Designing a nanobody against a head decoration protein

The target is a head decoration protein from Sphingobium yanoikuyae, or possibly one domain of it.

Target sequence: MNDLAPLMTDTIGAWVKPYKRTATGMPIKGDVITYSAHITYAPDMRRSQVPGASSTVLTAPAATVWLVDHPGIVAVGDIFTLPDGSDLKAARTERRSNGINTITKVFLS

The binder is a nanobody of 112 residues, with three loops, CDR1 to CDR3, set on a framework. Numbering runs sequentially along each chain and follows no antibody scheme.

Starting design: EVQLVESGGGLVQAGGSLRLSCVASGITLENSLLAWYRQPPGNERDWVATIHETEKNYADSVKGRFTVSRDNAKNTLYLQMNSLEPEDTATYYCWDLDEVIWGQGTLVTVSS

The predicted pose of the binder on its target:
């Protein structure tokens, strides 16, 4: 039924809300639900450049995610685990429907 | 007012080439996930290719023969089809996933 399924060749892990948090308010990873998705990485910056100099500052690339008929609402700040194991937050989301399919686009940072 | 219009279809002999175009109006294609689909006569719609920024993907049946590309200045998506086979006969549609829209299609007929 979903003509868009062949485009969803990746998987992404959505952290289940509500998040448990540390005493300082930092989210703790709990349960994760995986979804089929299409993922592209906007910057091609990798952290293989300078091992000792600021490599920890260049940890993860920004990514764009498309979800087809996603069952929930993605909010700014929602946390996702990408296939490479990095955890990124939704910085912006867009949602659009044609009455048959709904596309959720998530900009992770 | 948002519209995708495919063109460039026609009759071509096996082994030939065609380039399909998909011109967008009312939206900008540059940042969208774009796709080409095709529907052979009497059959279900098949995925052909995707492009987002510079990342391109193809169905196995067209790899090495078809190339998807985008000209942002012309707001146009292209499908270059080489080494055409009769099995490529179909109506070809362009899709913009971000806007959840598609065009009316353009017919490609490949004769043996």
């Amino acid at each position: 039924m979903n003509d868009l399924a062949p485009l969803m060749t990746d998987t992404i892990g959505a952290w289940v809300k509500p998040y448990k948090r540390t005493a300082t308010g930092m989210p703790i990873k709990g349960d994760v639900i995986t979804y089929s998705a299409h993922i592209t990485y906007a910057p091609d910056m990798r952290r293989s450049q300078v091992p000792g100099a600021s490599s920890t500052v260049l940890t993860a690339p920004a990514a764009t995610v498309w979800l087809v008929d996603h069952p929930g609402i993605v909010a700014v700040g929602d946390i996702f685990t990408l296939p490479d194991g990095s955890d990124l937050k939704a910085a912006r989301t867009e949602r659009r429907s044609n009455g048959i399919n709904t596309i959720t686009k998530v900009f992770l940072s | 007012e948002v519209q995708l219009v495919e063109s460039g279809g026609g009759l071509v002999q096996a082994g030939g080439s065609l380039r399909l175009s998909c011109v967008a109006s009312g939206i900008t294609l540059e940042n969208s996930l774009l796709a080409w689909y095709r529907q052979p006569p009497g059959n279900e719609r098949d995925w052909v290719a995707t492009i987002h920024e510079t990342e391109k993907n193809y169905a196995d049946s067209v790899k090495g023969r078809f190339t998807v590309s985008r000209d942002n200045a012309k707001n146009t998506l292209y499908l270059q089809m080489n080494s055409l086979e009769p099995e490529d006969t179909a109506t070809y549609y362009c899709w913009d996933l971000d806007e959840v829209i598609w065009g009316q299609g353009t017919l490609v007929t490949v004769s043996s």

The site on the target includes an N-terminal stretch with D3, L4 and the helical P6 and L7, strands carrying H38, T40, T64, W66, E94, R96, I103 and K105, and a loop with N98 and N101. All structures and binding effects here come from computation, not measurement. Each candidate is made from the incumbent, the best design so far, and compared with it. Mutations are always in the binder.

Q: The binder's L33, in CDR1, rests against target H38 and W66. Is binding predicted to be better with L33F?

A: No, worse. The model cannot place the candidate reliably, so its contacts are unknown. A rigid ring may be hard to accommodate in this version of the interface. The starting design remains the incumbent.

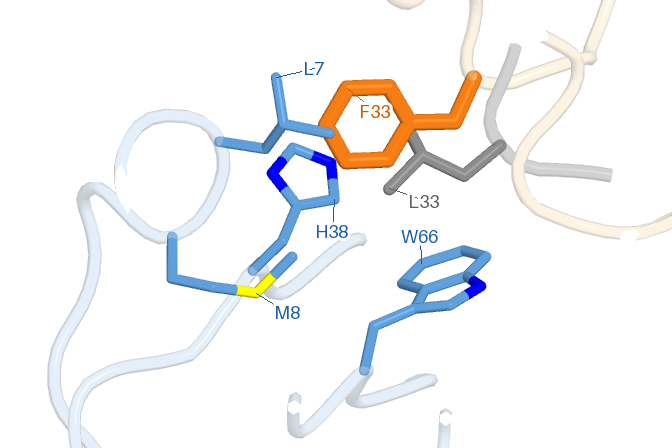
L33F near target L7, H38 and W66, with the old side chain gray, the new one orange and target residues blue. Here and below, any dashes link polar atoms that lie close in one sampled model; some don't hold up in repeat predictions, and the text doesn't count them.

Q: Does L33M, at the same contact with target H38 and W66, push the predicted affinity up or down?

A: Down, and far. No dependable pose emerges. Methionine is hydrophobic too, but longer and unbranched, so shape probably matters here as well as greasiness.

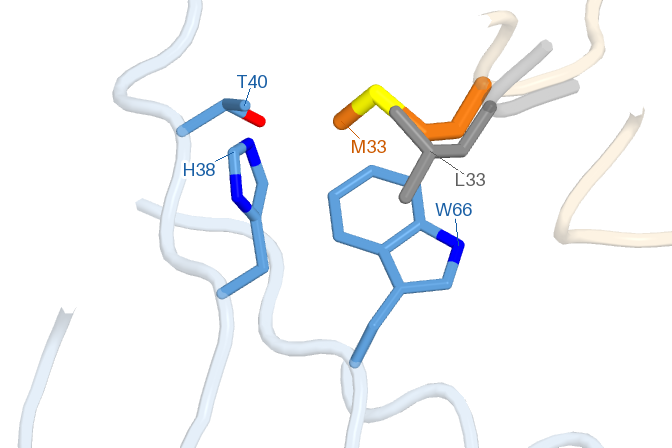
L33M with target H38, T40 and W66.

Q: The binder's V100, in CDR3, lies against target R96, N98 and I103. Does V100P enhance modelled binding?

A: No, it greatly reduces it, and the binding position becomes uncertain. Proline restricts the backbone and has no amide hydrogen, either of which could upset the loop.

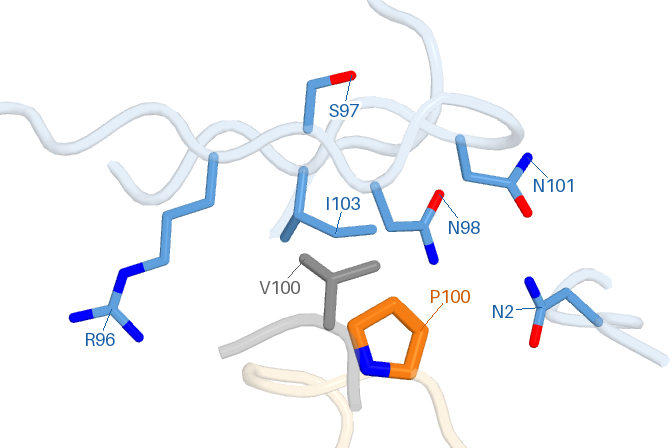
V100P with target R96, N98, N101 and I103.

Q: The binder's D98, in CDR3, touches target W66 and K105, with a hydrogen bond to the first and a salt bridge to the second, but also sits near the like-charged target E94. With D98S, is predicted binding tightened or loosened?

A: Much loosened, by the look of it, with no trustworthy pose. Serine is short and neutral, and losing the salt bridge probably outweighs any relief from repulsion.

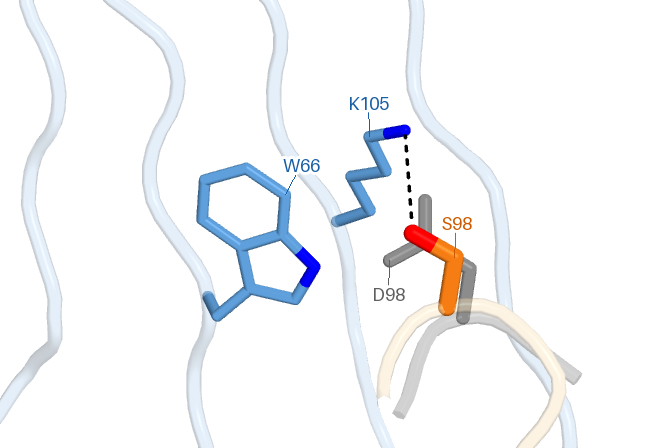
D98S with target W66 and K105.

Q: The binder's H52, in CDR2, hydrogen-bonds to target T40 and touches W66, while its D98 holds target W66 and K105. Predicted gain, loss or no change from H52V+D98G?

A: A large loss, and the complex is poorly defined. Both mutations remove polar groups that meet the target, but their effects cannot be separated.

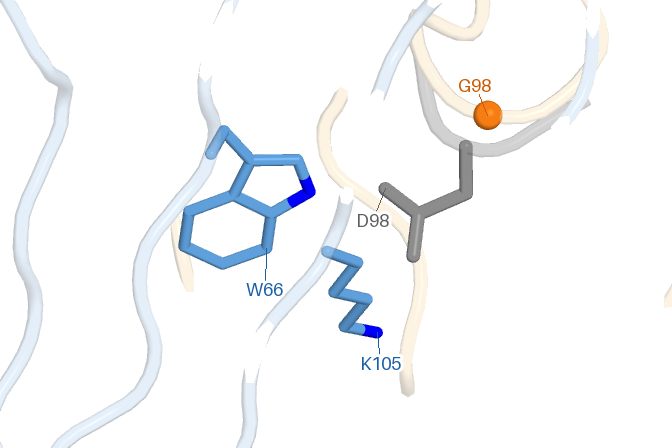
D98G, laid onto the incumbent's pose, with target W66 and K105.

Q: Is binding predicted to be better with H52E, which replaces the ring against target T40 and W66?

A: No, worse. The pose is too uncertain to read. Glutamate can still accept hydrogen bonds, but a flexible charged chain may be a poor partner for tryptophan's flat surface.

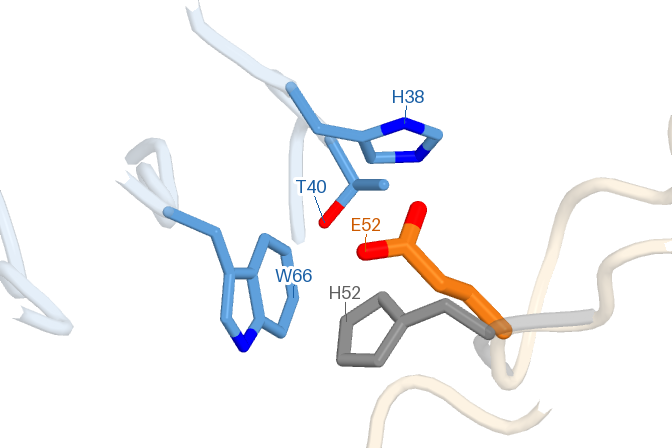
H52E, laid onto the incumbent's pose, with target H38, T40 and W66.

Q: The binder's E53, in CDR2, only grazes target A42. Does E53D move the predicted affinity up or down?

A: Neither direction, it seems. The shorter acid has no lasting contact with the target, and the binder's Y37 loses its packing against target D3. This position probably contributes little, and the incumbent stays.

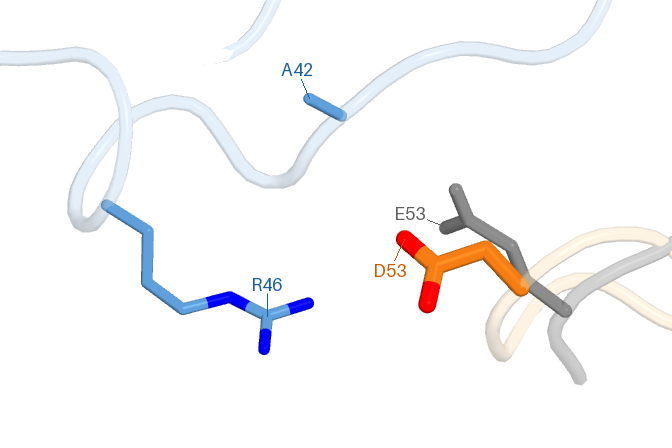
E53D with target A42 and R46.

Q: The binder's A35, in CDR1, and T50, in CDR2, both touch target L7. Does A35M+T50S enhance modelled binding?

A: No, it is about unaltered. M35 reaches target L7 and H38, while S50 just brushes H38. The binder's H52 gains target T64, and its E55 bonds to the backbone of target Y41. However, binder Y37 lets go of target D3, and binder W47 of target P6. These changes may cancel, and neither mutation is kept.

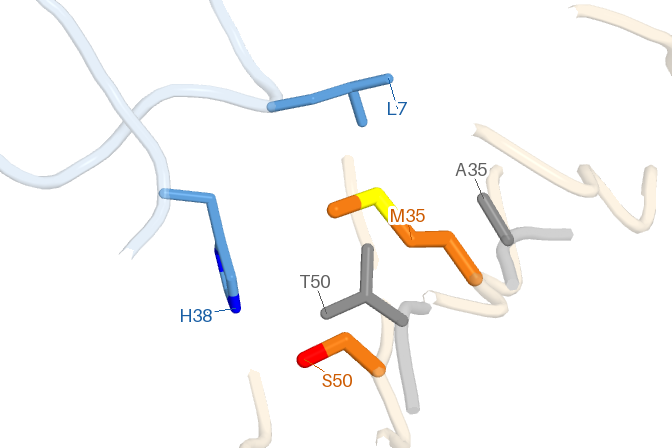
A35M+T50S with target L7 and H38.

Q: With D98N, which turns the acid facing target W66 and K105 into an amide, is predicted binding tightened or loosened?

A: Loosened, by the look of it, and the placement is unreliable. Asparagine keeps the size and some hydrogen bonding, perhaps why it costs less than serine. That it still loses suggests the charge matters.

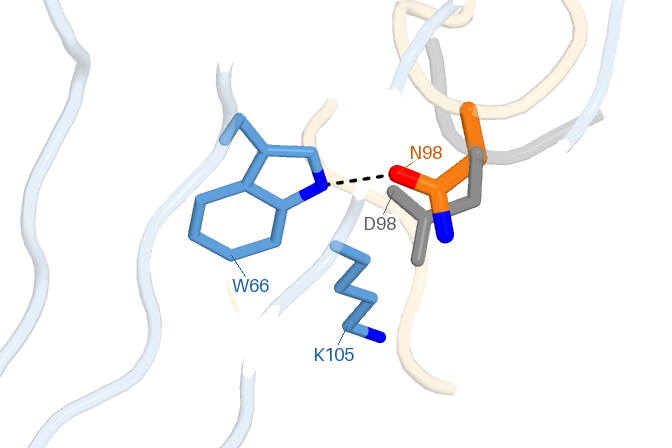
D98N with target W66 and K105.

Q: The binder's L33 meets target H38 and W66, and its T50 meets target L7. Predicted gain, loss or no change from L33A+T50N?

A: A large loss, with no settled pose. Alanine removes hydrophobic bulk and asparagine puts an amide beside a leucine. Either could be responsible.

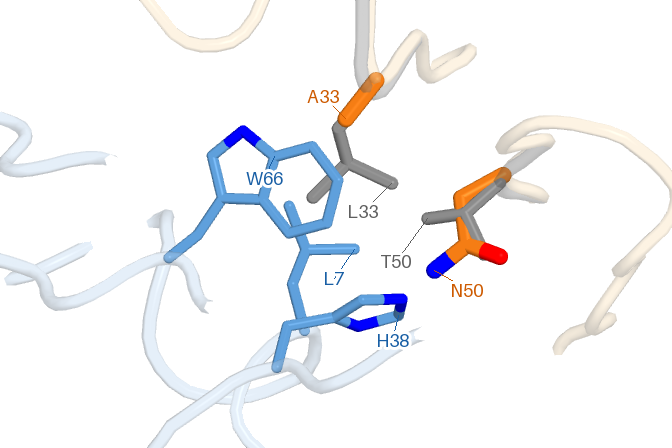
L33A+T50N, laid onto the incumbent's pose, with target L7, H38 and W66.

Q: Is binding predicted to be better with V100T, at the contact with target R96, N98 and I103?

A: No, worse, and the model is unsure where the binder sits. Threonine has nearly valine's shape but trades a methyl for a hydroxyl, so a nonpolar side chain seems preferred.

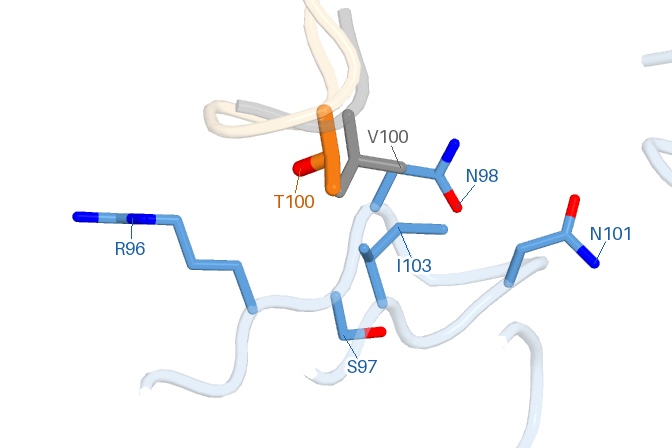
V100T with target R96, N98, N101 and I103.

Q: L33M+V100I alters the binder's contacts with target H38 and W66 and with target R96, N98 and I103. Does the predicted affinity go up or down?

A: Down, again without a reliable structure. The drop is smaller than with L33M alone, so isoleucine may be tolerable at binder position 100, though it is not tested by itself.

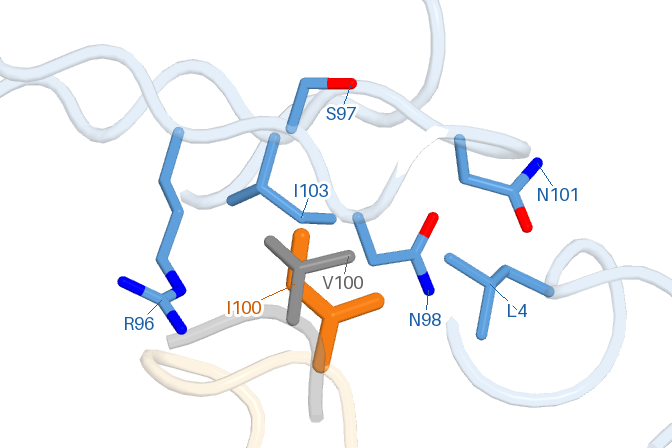
V100I with target R96, N98, N101 and I103.

Q: Does L33V, which shortens the side chain against target H38 and W66, enhance modelled binding?

A: No, it sharply reduces it, leaving the pose in doubt. Valine may be too short to reach both target rings.

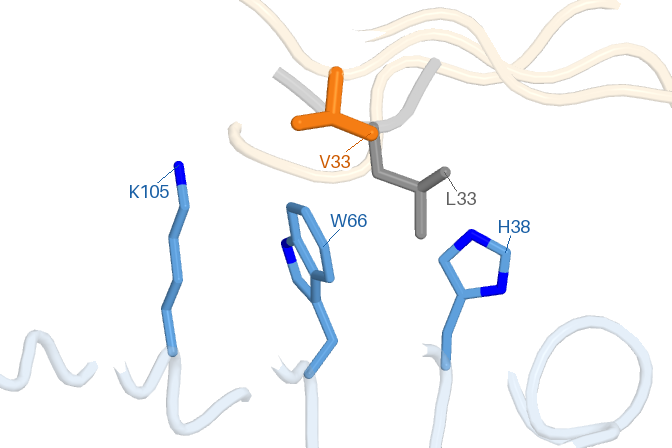
L33V with target H38, W66 and K105.

Q: With H52F, which exchanges the ring that bonds to target T40 and touches W66, is predicted binding tightened or loosened?

A: Greatly loosened, by the look of it. No convincing pose is found. Phenylalanine is flat but wholly nonpolar, and this spot may prefer a ring with a polar group. The starting design is still the incumbent.

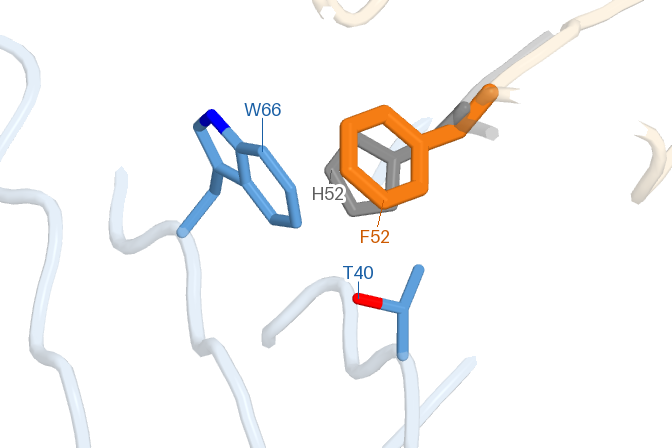
H52F with target T40 and W66.

Q: The binder's L97, in CDR3, leans on target L4 and L7. Predicted gain, loss or no change from L97V?

A: Gain. V97 touches target I103 instead, and the binder's W95 adds contact with target D3. A smaller hydrophobic residue may let the loop settle more comfortably against the target. This candidate becomes the incumbent.

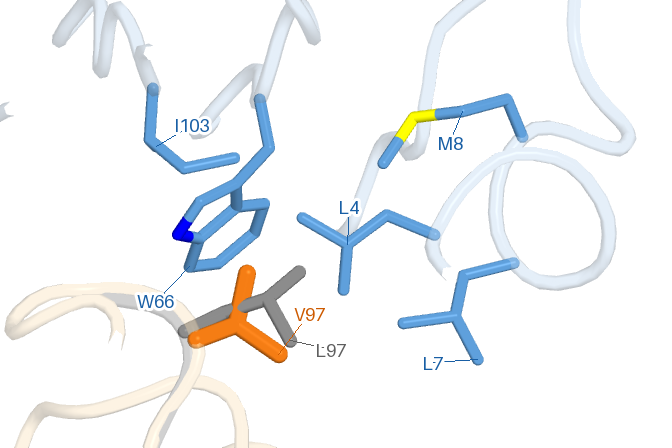
L97V with target L4, L7, W66 and I103.

Q: The binder's E99, in CDR3, lies along target R96 and forms a salt bridge with it. Is binding predicted to be better with E99Y?

A: Yes, better. The salt bridge goes, but Y99 still lies against R96, and the binder's D98 gains a backbone hydrogen bond to that arginine. Aromatic rings pair well with arginine, and an exposed salt bridge can be worth little, which may explain the trade. E99Y joins L97V in the incumbent.

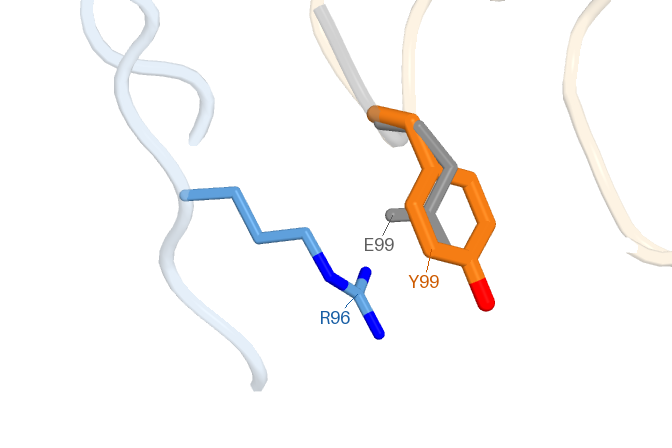
E99Y with target R96.

Q: In this incumbent, the binder's H52 hydrogen-bonds to target T40 and touches T40, T64 and W66. Does H52Y push the predicted affinity up or down?

A: Neither direction, it seems. Y52 keeps contact with T40 and W66 but loses T64 and the hydrogen bond, so that bond is apparently dispensable here. Tyrosine fares better than phenylalanine did, perhaps through its hydroxyl, perhaps because CDR3 has since changed. The incumbent keeps histidine.

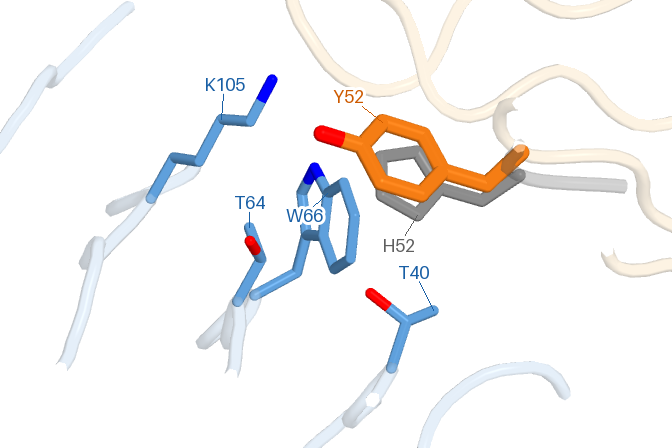
H52Y with target T40, T64, W66 and K105.

Q: The binder's L33 touches target H38 and W66, and its H52 touches target T40, T64 and W66. Does L33F+H52Y enhance modelled binding?

A: Yes, it enhances it. F33 keeps H38 and W66 and also reaches target L7, while Y52 rests on T40 and W66. The binder's E55 gains hydrogen bonds to target H38 and T40. Since H52Y alone changed little, the gain appears to need F33, possibly because it spans the helix and strands. Yet L33F hurt the starting design, so its value seems to depend on Y52, the altered CDR3 or both. Both mutations are kept.

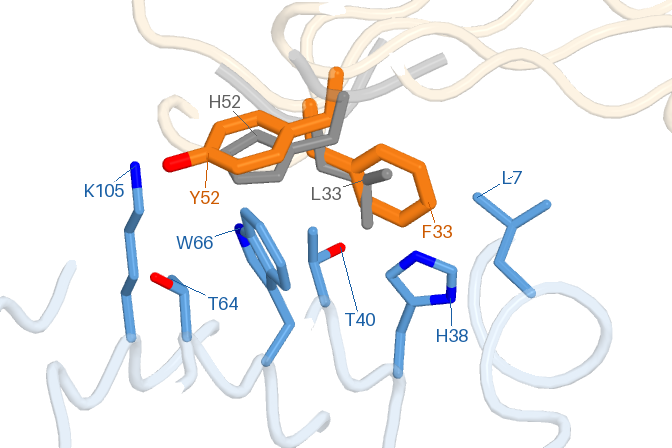
L33F+H52Y with target L7, H38, T40 and W66.

Q: The binder's W95, in CDR3, sits against target D3 and L4. With W95L, is predicted binding tightened or loosened?

A: Tightened, by the look of it. L95 makes only faint contact with target L4 and L7, but the binder's V97 now reaches L7 and its W102 reaches L4. Removing the bulky ring may let these neighbours close in. This candidate becomes the incumbent.

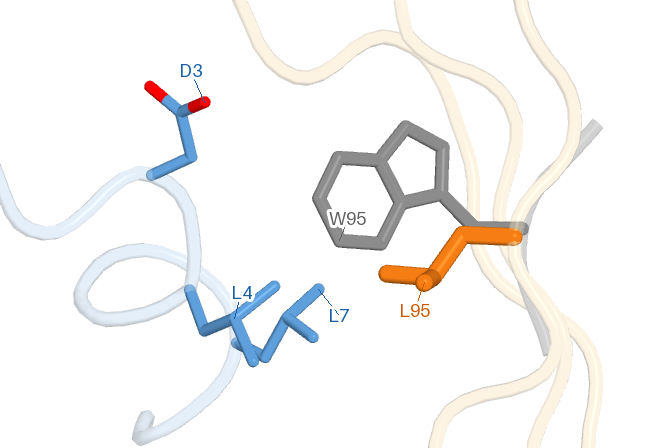
W95L with target D3, L4 and L7.

The best design overall carries L33F+H52Y+W95L+L97V+E99Y. It is predicted to bind far better than the starting design, with a confidently modelled interface.

Final design: EVQLVESGGGLVQAGGSLRLSCVASGITLENSFLAWYRQPPGNERDWVATIYETEKNYADSVKGRFTVSRDNAKNTLYLQMNSLEPEDTATYYCLDVDYVIWGQGTLVTVSS

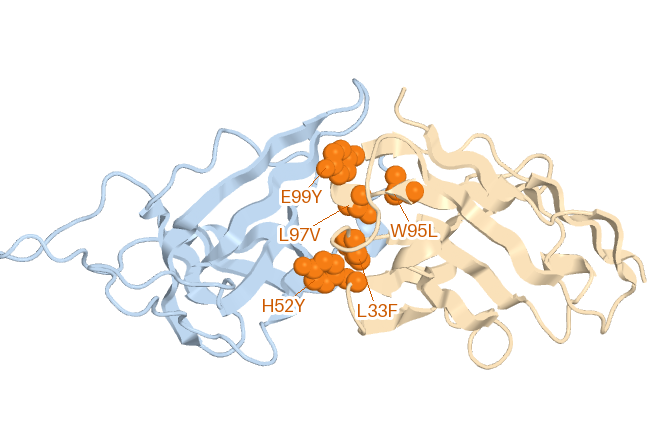
The final complex, with the target pale blue, the binder pale orange and side chains that differ from the start as orange spheres.

So what does this target want? Around its L4, P6 and L7, the predictions favor a hydrophobic surface without excess bulk: the modest binder residues L95 and V97, alongside framework Y37, W47 and W102. Target D3 is met by a salt bridge from binder R45 and a hydrogen bond from Y37 to its backbone.

Around target W66, they favor phenylalanine at binder position 33 together with tyrosine at 52, at least with the revised CDR3, while binder E55 bonds to target H38 and T40. They favor aspartate at binder 98 for target W66 and K105, tyrosine at 99 against target R96, and nonpolar valine at 100 against target R96, N98, N101 and I103.

The predictions argue against removing the charge at binder 98, proline or threonine at 100, valine or methionine at 33, and glutamate or phenylalanine at 52. Those were all tested in the starting design, however, and L33F shows that a mutation's predicted effect can depend on its company.